Client: A tyrosine in my target, the Pseudomonas P pilus assembly protein pilin FimA, reaches out to hydrogen-bond with my minibinder's backbone. What surrounds it?

The target is: MKTYLLPLVLMVAATLENASAETLNPGNLQIEGLVEGGTCNLVPGEYDRPVVLPPAKVSDFSGSESTGHRDFEINALCDSDITSVTFTFAGTQVPTDGARFANTGDAQGVGLWLYSRLGGVQRTIRADGGDSARTLSPSGGQAVLPLGAAYWKTGSVREGTLVSQATVEITYN

The starting binder is: NPLPNFIRFMMIIVGVIKPNSDDEDDDERAERTLERELRELRVAFRAERARELERERERARAAQ

Co-folded model of the target and the binder:
Amino acid sequence: MKTYLLPLVLMVAATLENASAETLNPGNLQIEGLVEGGTCNLVPGEYDRPVVLPPAKVSDFSGSESTGHRDFEINALCDSDITSVTFTFAGTQVPTDGARFANTGDAQGVGLWLYSRLGGVQRTIRADGGDSARTLSPSGGQAVLPLGAAYWKTGSVREGTLVSQATVEITYN
Amino acid sequence: NPLPNFIRFMMIIVGVIKPNSDDEDDDERAERTLERELRELRVAFRAERARELERERERARAAQ
């Protein structure tokens, strides 16, 4: 789904995130048109199955607000002209806690803690839209976002399932 | 700017909270519960992807 905007108007080409000036110069002609940029992609099938947390017990919350941590990654495979990749997360918050994603399973008193692990630093990805984007530069054609997820206590914990969802939008330039 | 310059997908996280017991019956039940959830989610996920692909095809035909 490429848009080619090449009208007869000669806007001189430049590599560019900006409006490019068209100039005509003997020996230095620049003609700007829309150039199809490179893309990033996910490996087919790698991200169409759930991330599974280790099972936890109700009592695992007695000394901690979180348990059942699982490390994983999102890996965007990018063409060589891609210089920046942003991962933006969105979802439904726990009504009383915007930092946690809501559980639609039948366990009570738990939500999902989602966090990035860039540089080994856990940084919460909030469900309410705050601090929910991460930007990387690809290396060797890959933009790898290290992530983690865990159960988070939001109230009186009762046994059951946790099911939580986040929309991931990956933009690049 | 060429469009689209993005990927969008649903990340689904699942887990199970067990009763305060370490016996094997509780572990086995938790595992079966997770397997059931995973099967149901895989079916729903494939159905949604199929609908997305069909919407993309319809948009492509309408643009011709």

Consultant: That is target Y151, near one end of a groove holding the binder's strand, residues 6 to 17. A binder helix lies alongside. Every structure and binding outcome here is predicted from a model, not measured. Each trial is compared with the incumbent, the best design so far.

Client: What does E37Q do? That glutamate on the binder's helix only grazes target T161 and V163.

Consultant: Computed binding is about level, so the start remains the incumbent. Glutamine rests against both residues, but a polar amide probably gains little there.

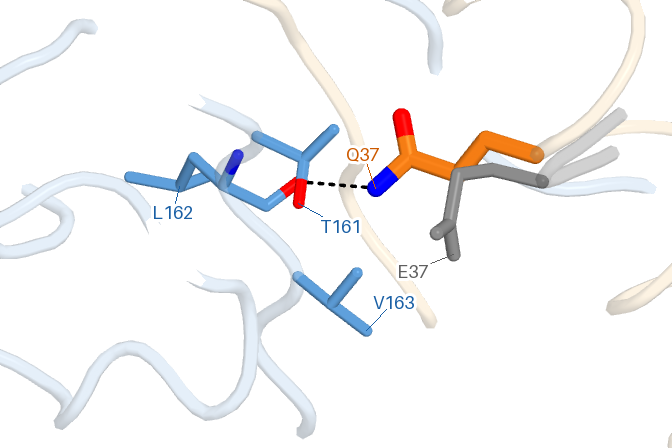
E37Q beside target T161, L162 and V163, with the old side chain gray, the new one orange and target residues blue. Each close-up shows one of several predicted models, with close polar atoms joined by dashes; a bond that most other predictions lack is treated as absent in the text.

Client: And I17L? This strand isoleucine contacts target V58, F61, Y151 and E159, and its backbone bonds to G160.

Consultant: It is predicted to be harmless, without displacing the incumbent. Leucine trades target V58 and E159 for A56 and V110, apparently an even exchange.

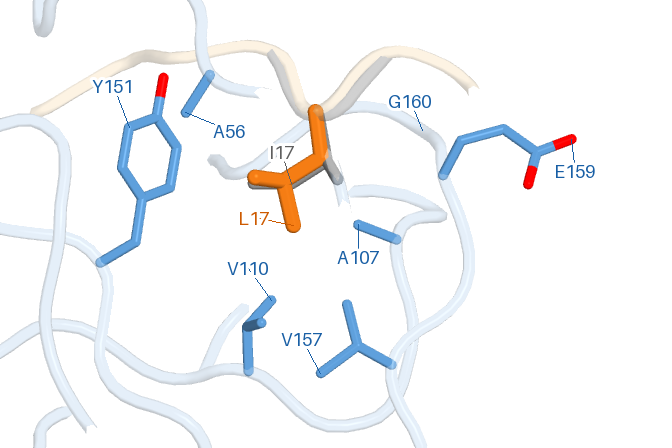
I17L among target residues including A56, V110, Y151 and E159.

Client: What about E37P, at the helix position skimming target T161 and V163?

Consultant: Predicted binding hardly moves, and the incumbent stays. Proline has no lasting target contact, though binder E31 now meets target P55 and binder L34 meets target T161. Proline usually strains helices, so these contacts may offset a cost.

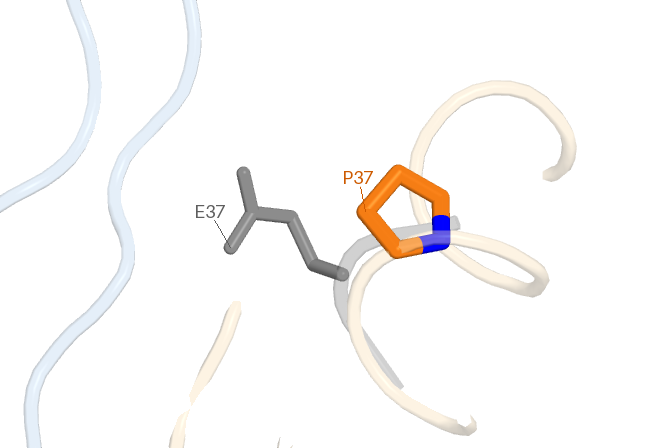
E37P with the old binder laid onto the new pose and no target residue near enough to draw.

Client: Binder I13 sits against target L53 and L112 and pairs with the backbone of S164. How does I13F fare?

Consultant: It is expected neither to help nor to hurt, and is not kept. The ring reaches target V51, F72, L112, L114 and A149, while binder M11 loses target F89 and L114. The extra bulk seems mainly to redistribute packing.

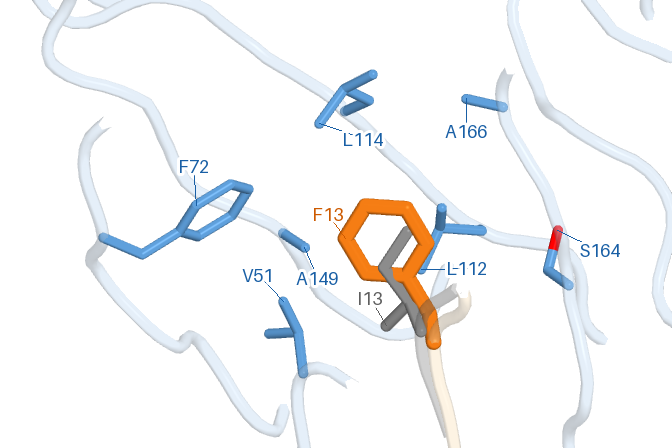
I13F among target V51, F72, L112, L114 and A149.

Client: S21E changes a binder loop serine that brushes target K57. What happens?

Consultant: Computed binding holds steady, so serine stays. Glutamate finds no stable partner despite the nearby positive charge, perhaps because it faces solvent.

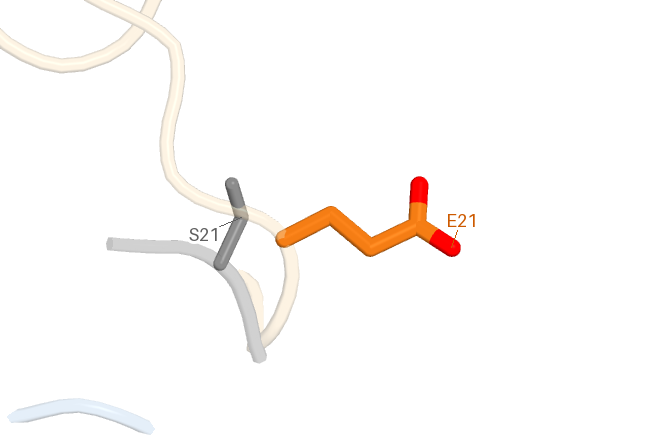
S21E, with no target residue close enough to show.

Client: And L3V, in the binder's opening loop, where leucine has no regular target contact?

Consultant: No real change in affinity is expected, and leucine is retained. Valine only grazes target E36, which suggests a peripheral position.

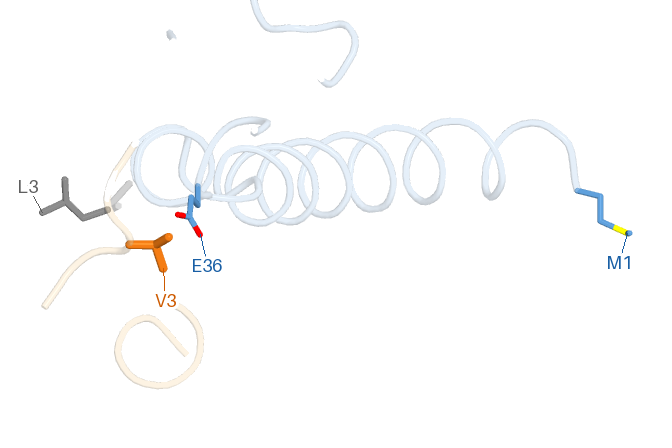
L3V with target M1 and E36.

Client: In the binder's strand, G15 makes a backbone hydrogen bond with target L162. What comes of G15Y?

Consultant: Predicted binding is far weaker, and the mutation is dropped. The binder has no reliable modelled placement, so new contacts cannot be described. A likely explanation is that the strand lies too close to the groove here to accommodate a ring.

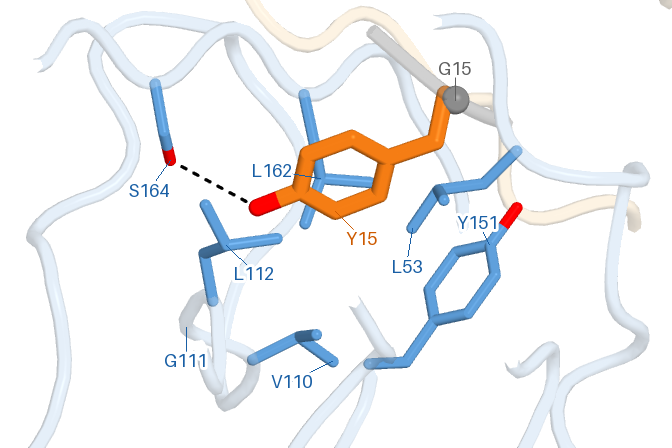
G15Y with target residues including L53, L112, Y151 and L162.

Client: What about F6Y, where the binder's ring lies on target E169 and T171?

Consultant: That is predicted to be harmless, with no gain to carry forward. Tyrosine touches the same pair, so its hydroxyl seems to add little.

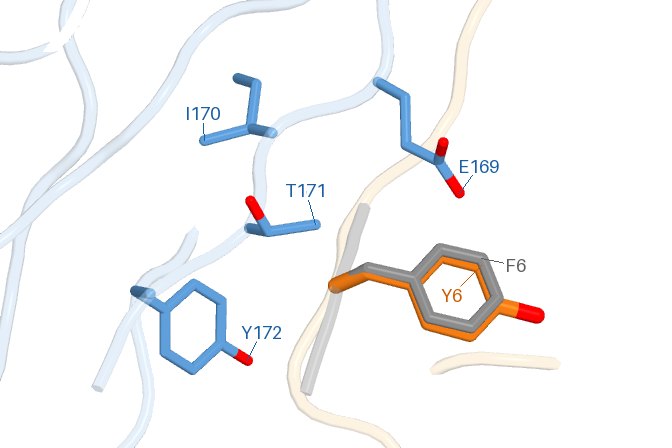
F6Y beside target E169, I170, T171 and Y172.

Client: On the binder's helix, F45 leans against target D48. How does F45L compare?

Consultant: Computed binding goes up, making this the incumbent. Leucine contacts target D48, R49 and P50. Binder R46 now reaches target D48, and binder R42 meets target R49 despite their like charges. The smaller side chain may let the helix settle better against this target loop.

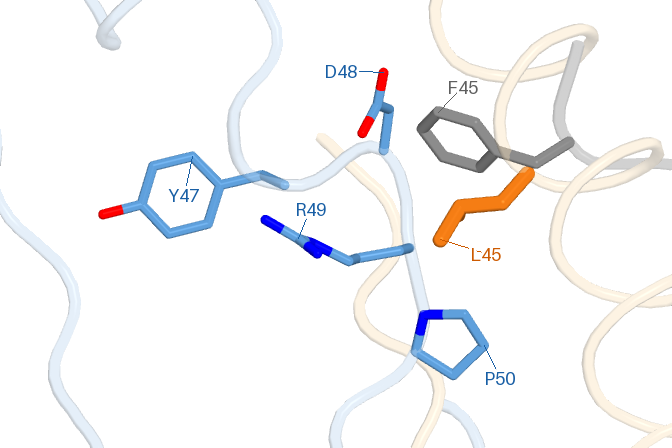
F45L beside target Y47, D48, R49 and P50.

Client: With L45 in place, what does I17L do? The isoleucine now touches target V58, F61, V110, Y151, V157 and E159.

Consultant: Predicted binding is much the same, so isoleucine stays. Leucine contacts target A56, F61, V110 and Y151 and keeps the backbone bond to G160. The pocket appears to accept either shape.

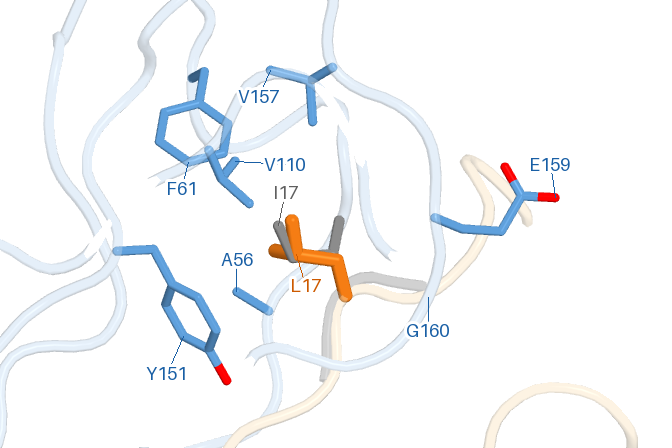
I17L with target residues including A56, F61, V110 and Y151.

Client: Binder F9 nestles among target L42, Y47, I74 and V168. What follows from F9S?

Consultant: It is expected to reduce affinity and is set aside. Serine preserves the backbone bond to target V168 but loses the ring's packing, probably leaving a hydrophobic pocket unfilled.

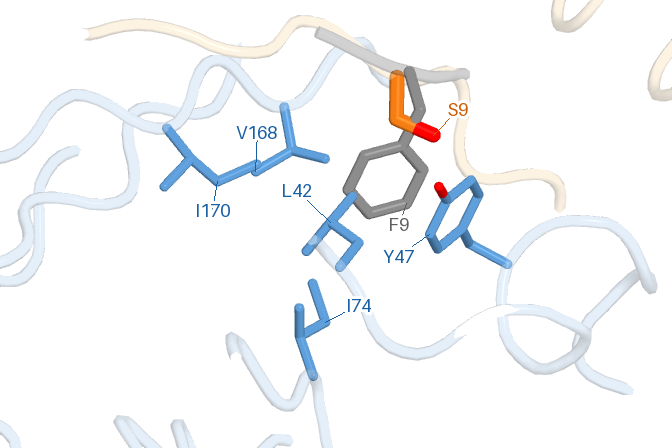
F9S among target L42, Y47, I74, V168 and I170.

Client: How about E37L, replacing the glutamate at the edge of target T161 and V163?

Consultant: Predicted binding is stronger, and the incumbent now carries L37 with L45. Leucine lies against both target residues. Glutamine did too, so the benefit plausibly comes from covering the valine and the threonine's methyl group with a nonpolar side chain.

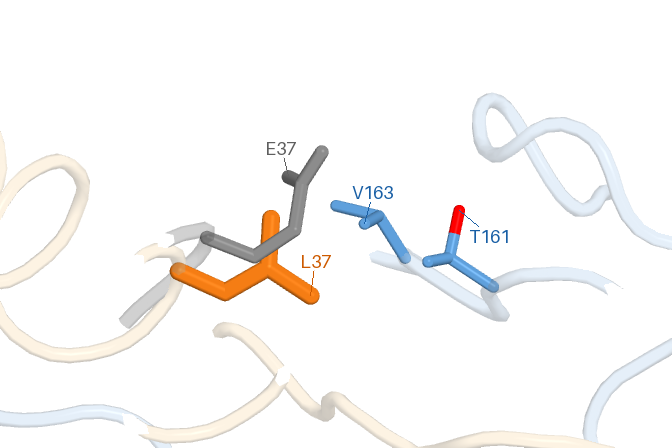
E37L beside target T161 and V163.

Client: And I17V? In this incumbent, the isoleucine contacts target V58, F61, A107, Y151 and E159.

Consultant: Computed binding barely shifts, and the incumbent stands. Valine loses target F61 but holds the others, which apparently suffices.

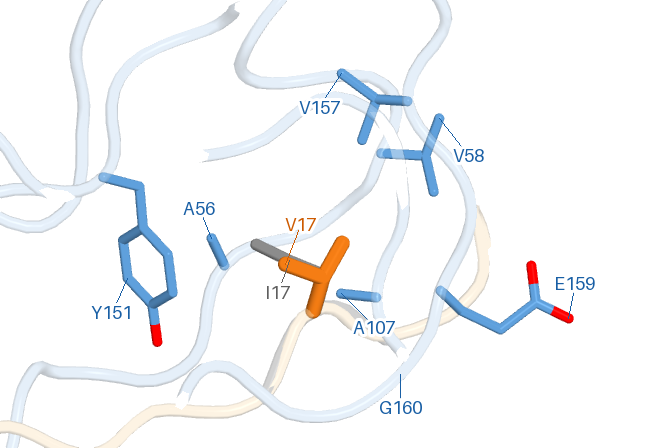
I17V with target residues including V58, A107, Y151 and E159.

Client: Just past the strand, binder K18 touches target P55 and K57, with backbone bonds to A56 and V58. What does K18V do?

Consultant: Computed binding goes down sharply, so lysine stays. Valine keeps both bonds and target K57 but loses P55, and binder R42 leaves target R49. These changes do not explain so large a drop. Possibly a beta-branched side chain, which forks next to the backbone, suits this loop poorly.

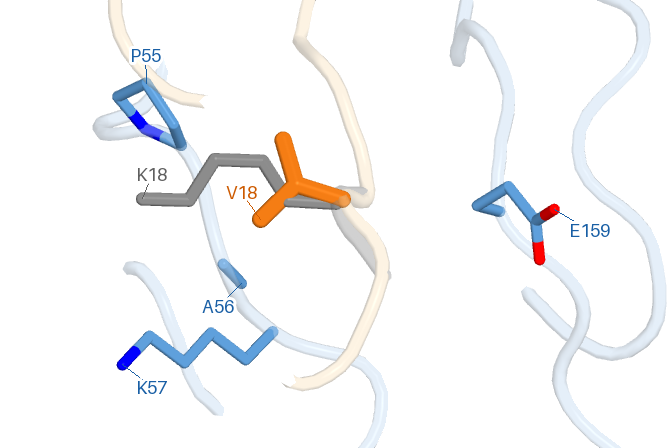
K18V beside target P55, A56, K57 and E159.

Client: In the same binder loop, N20 hydrogen-bonds to target V58 and S59. What about N20D?

Consultant: It is predicted to be harmless but is not adopted. Aspartate reproduces those bonds, presumably because it offers a similarly placed oxygen.

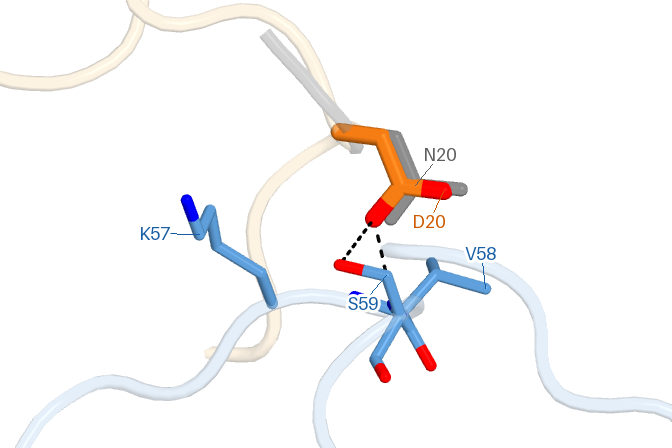
N20D beside target K57, V58 and S59.

Client: L41 on the binder's helix rests on target P50. How does the L41A trial turn out?

Consultant: The mutation is expected to enhance affinity, and joins L37 and L45 in the incumbent. Alanine still touches target P50, which binder R42 now reaches as binder I12 and V14 lose it. Binder N5 also gains a backbone bond with target Y172. Less bulk may let helix and strand seat more comfortably.

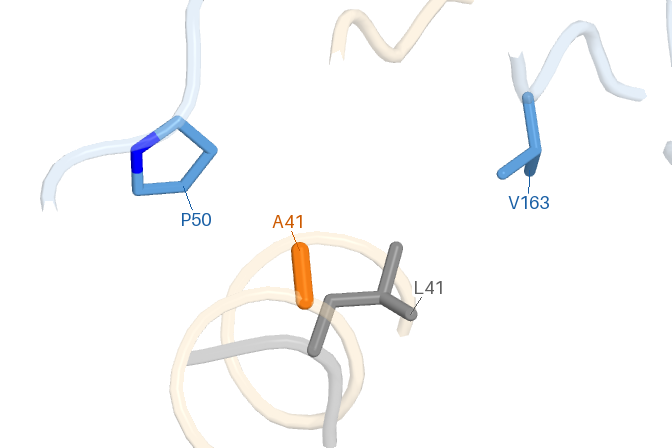
L41A with target P50 and V163.

Client: Binder M11 points into the groove at target F72, F89 and L114. What does M11Q bring?

Consultant: Predicted binding is about equal, and methionine is retained. Glutamine keeps the backbone bond to target A166 but gives up that packing. The contacts do not explain why this costs so little.

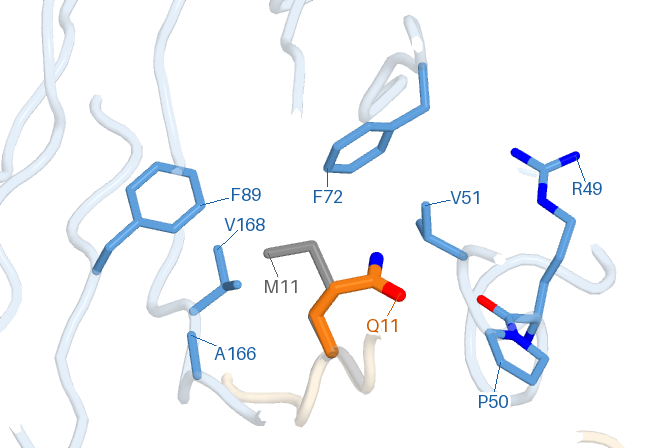
M11Q with target residues including V51, F72, F89 and A166.

Client: And K18A, removing the lysine side chain that lies along target P55 and K57?

Consultant: Computed binding is essentially unchanged, as is the incumbent. Alanine keeps only the backbone bonds, while binder D27 replaces D22 in a salt bridge with target K57. The lysine's packing thus looks dispensable, suggesting that valine's shape was the trouble.

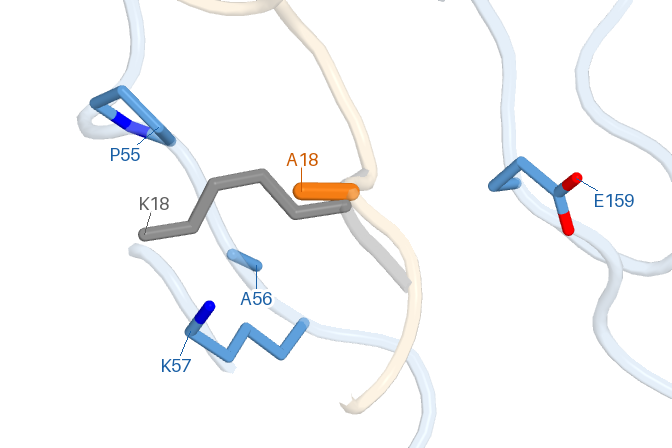
K18A beside target P55, A56, K57 and E159.

Client: Which design comes out best overall?

Consultant: The one combining E37L, L41A and F45L. Its predicted binding is far stronger than the start's, and its interface is modelled with confidence.

Its sequence is: NPLPNFIRFMMIIVGVIKPNSDDEDDDERAERTLERLLREARVALRAERARELERERERARAAQ

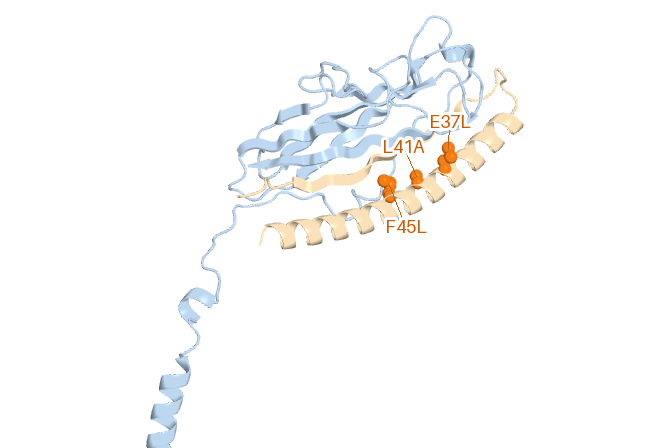
The whole final complex, with the target pale blue, the binder pale orange and side chains that differ from the start as orange spheres.

Client: So what does this target want from a binder?

Consultant: The predictions favor a strand that hydrogen-bonds through its backbone along the groove, with a large hydrophobic side chain such as phenylalanine at binder position 9 and glycine at 15. Other strand positions are more forgiving: 6 takes phenylalanine or tyrosine, 11 methionine or glutamine, 13 isoleucine or phenylalanine, and 17 isoleucine, leucine or valine.

The predicted gains come from the binder's helix: leucine at 37 near target T161, alanine at 41 over target P50, and leucine at 45 against target D48 to P50. In the binder's loop, asparagine or aspartate at 20 supplies hydrogen bonds, and lysine or alanine serves at 18. The predictions argue against serine at 9 and, most strongly, tyrosine at 15 and valine at 18.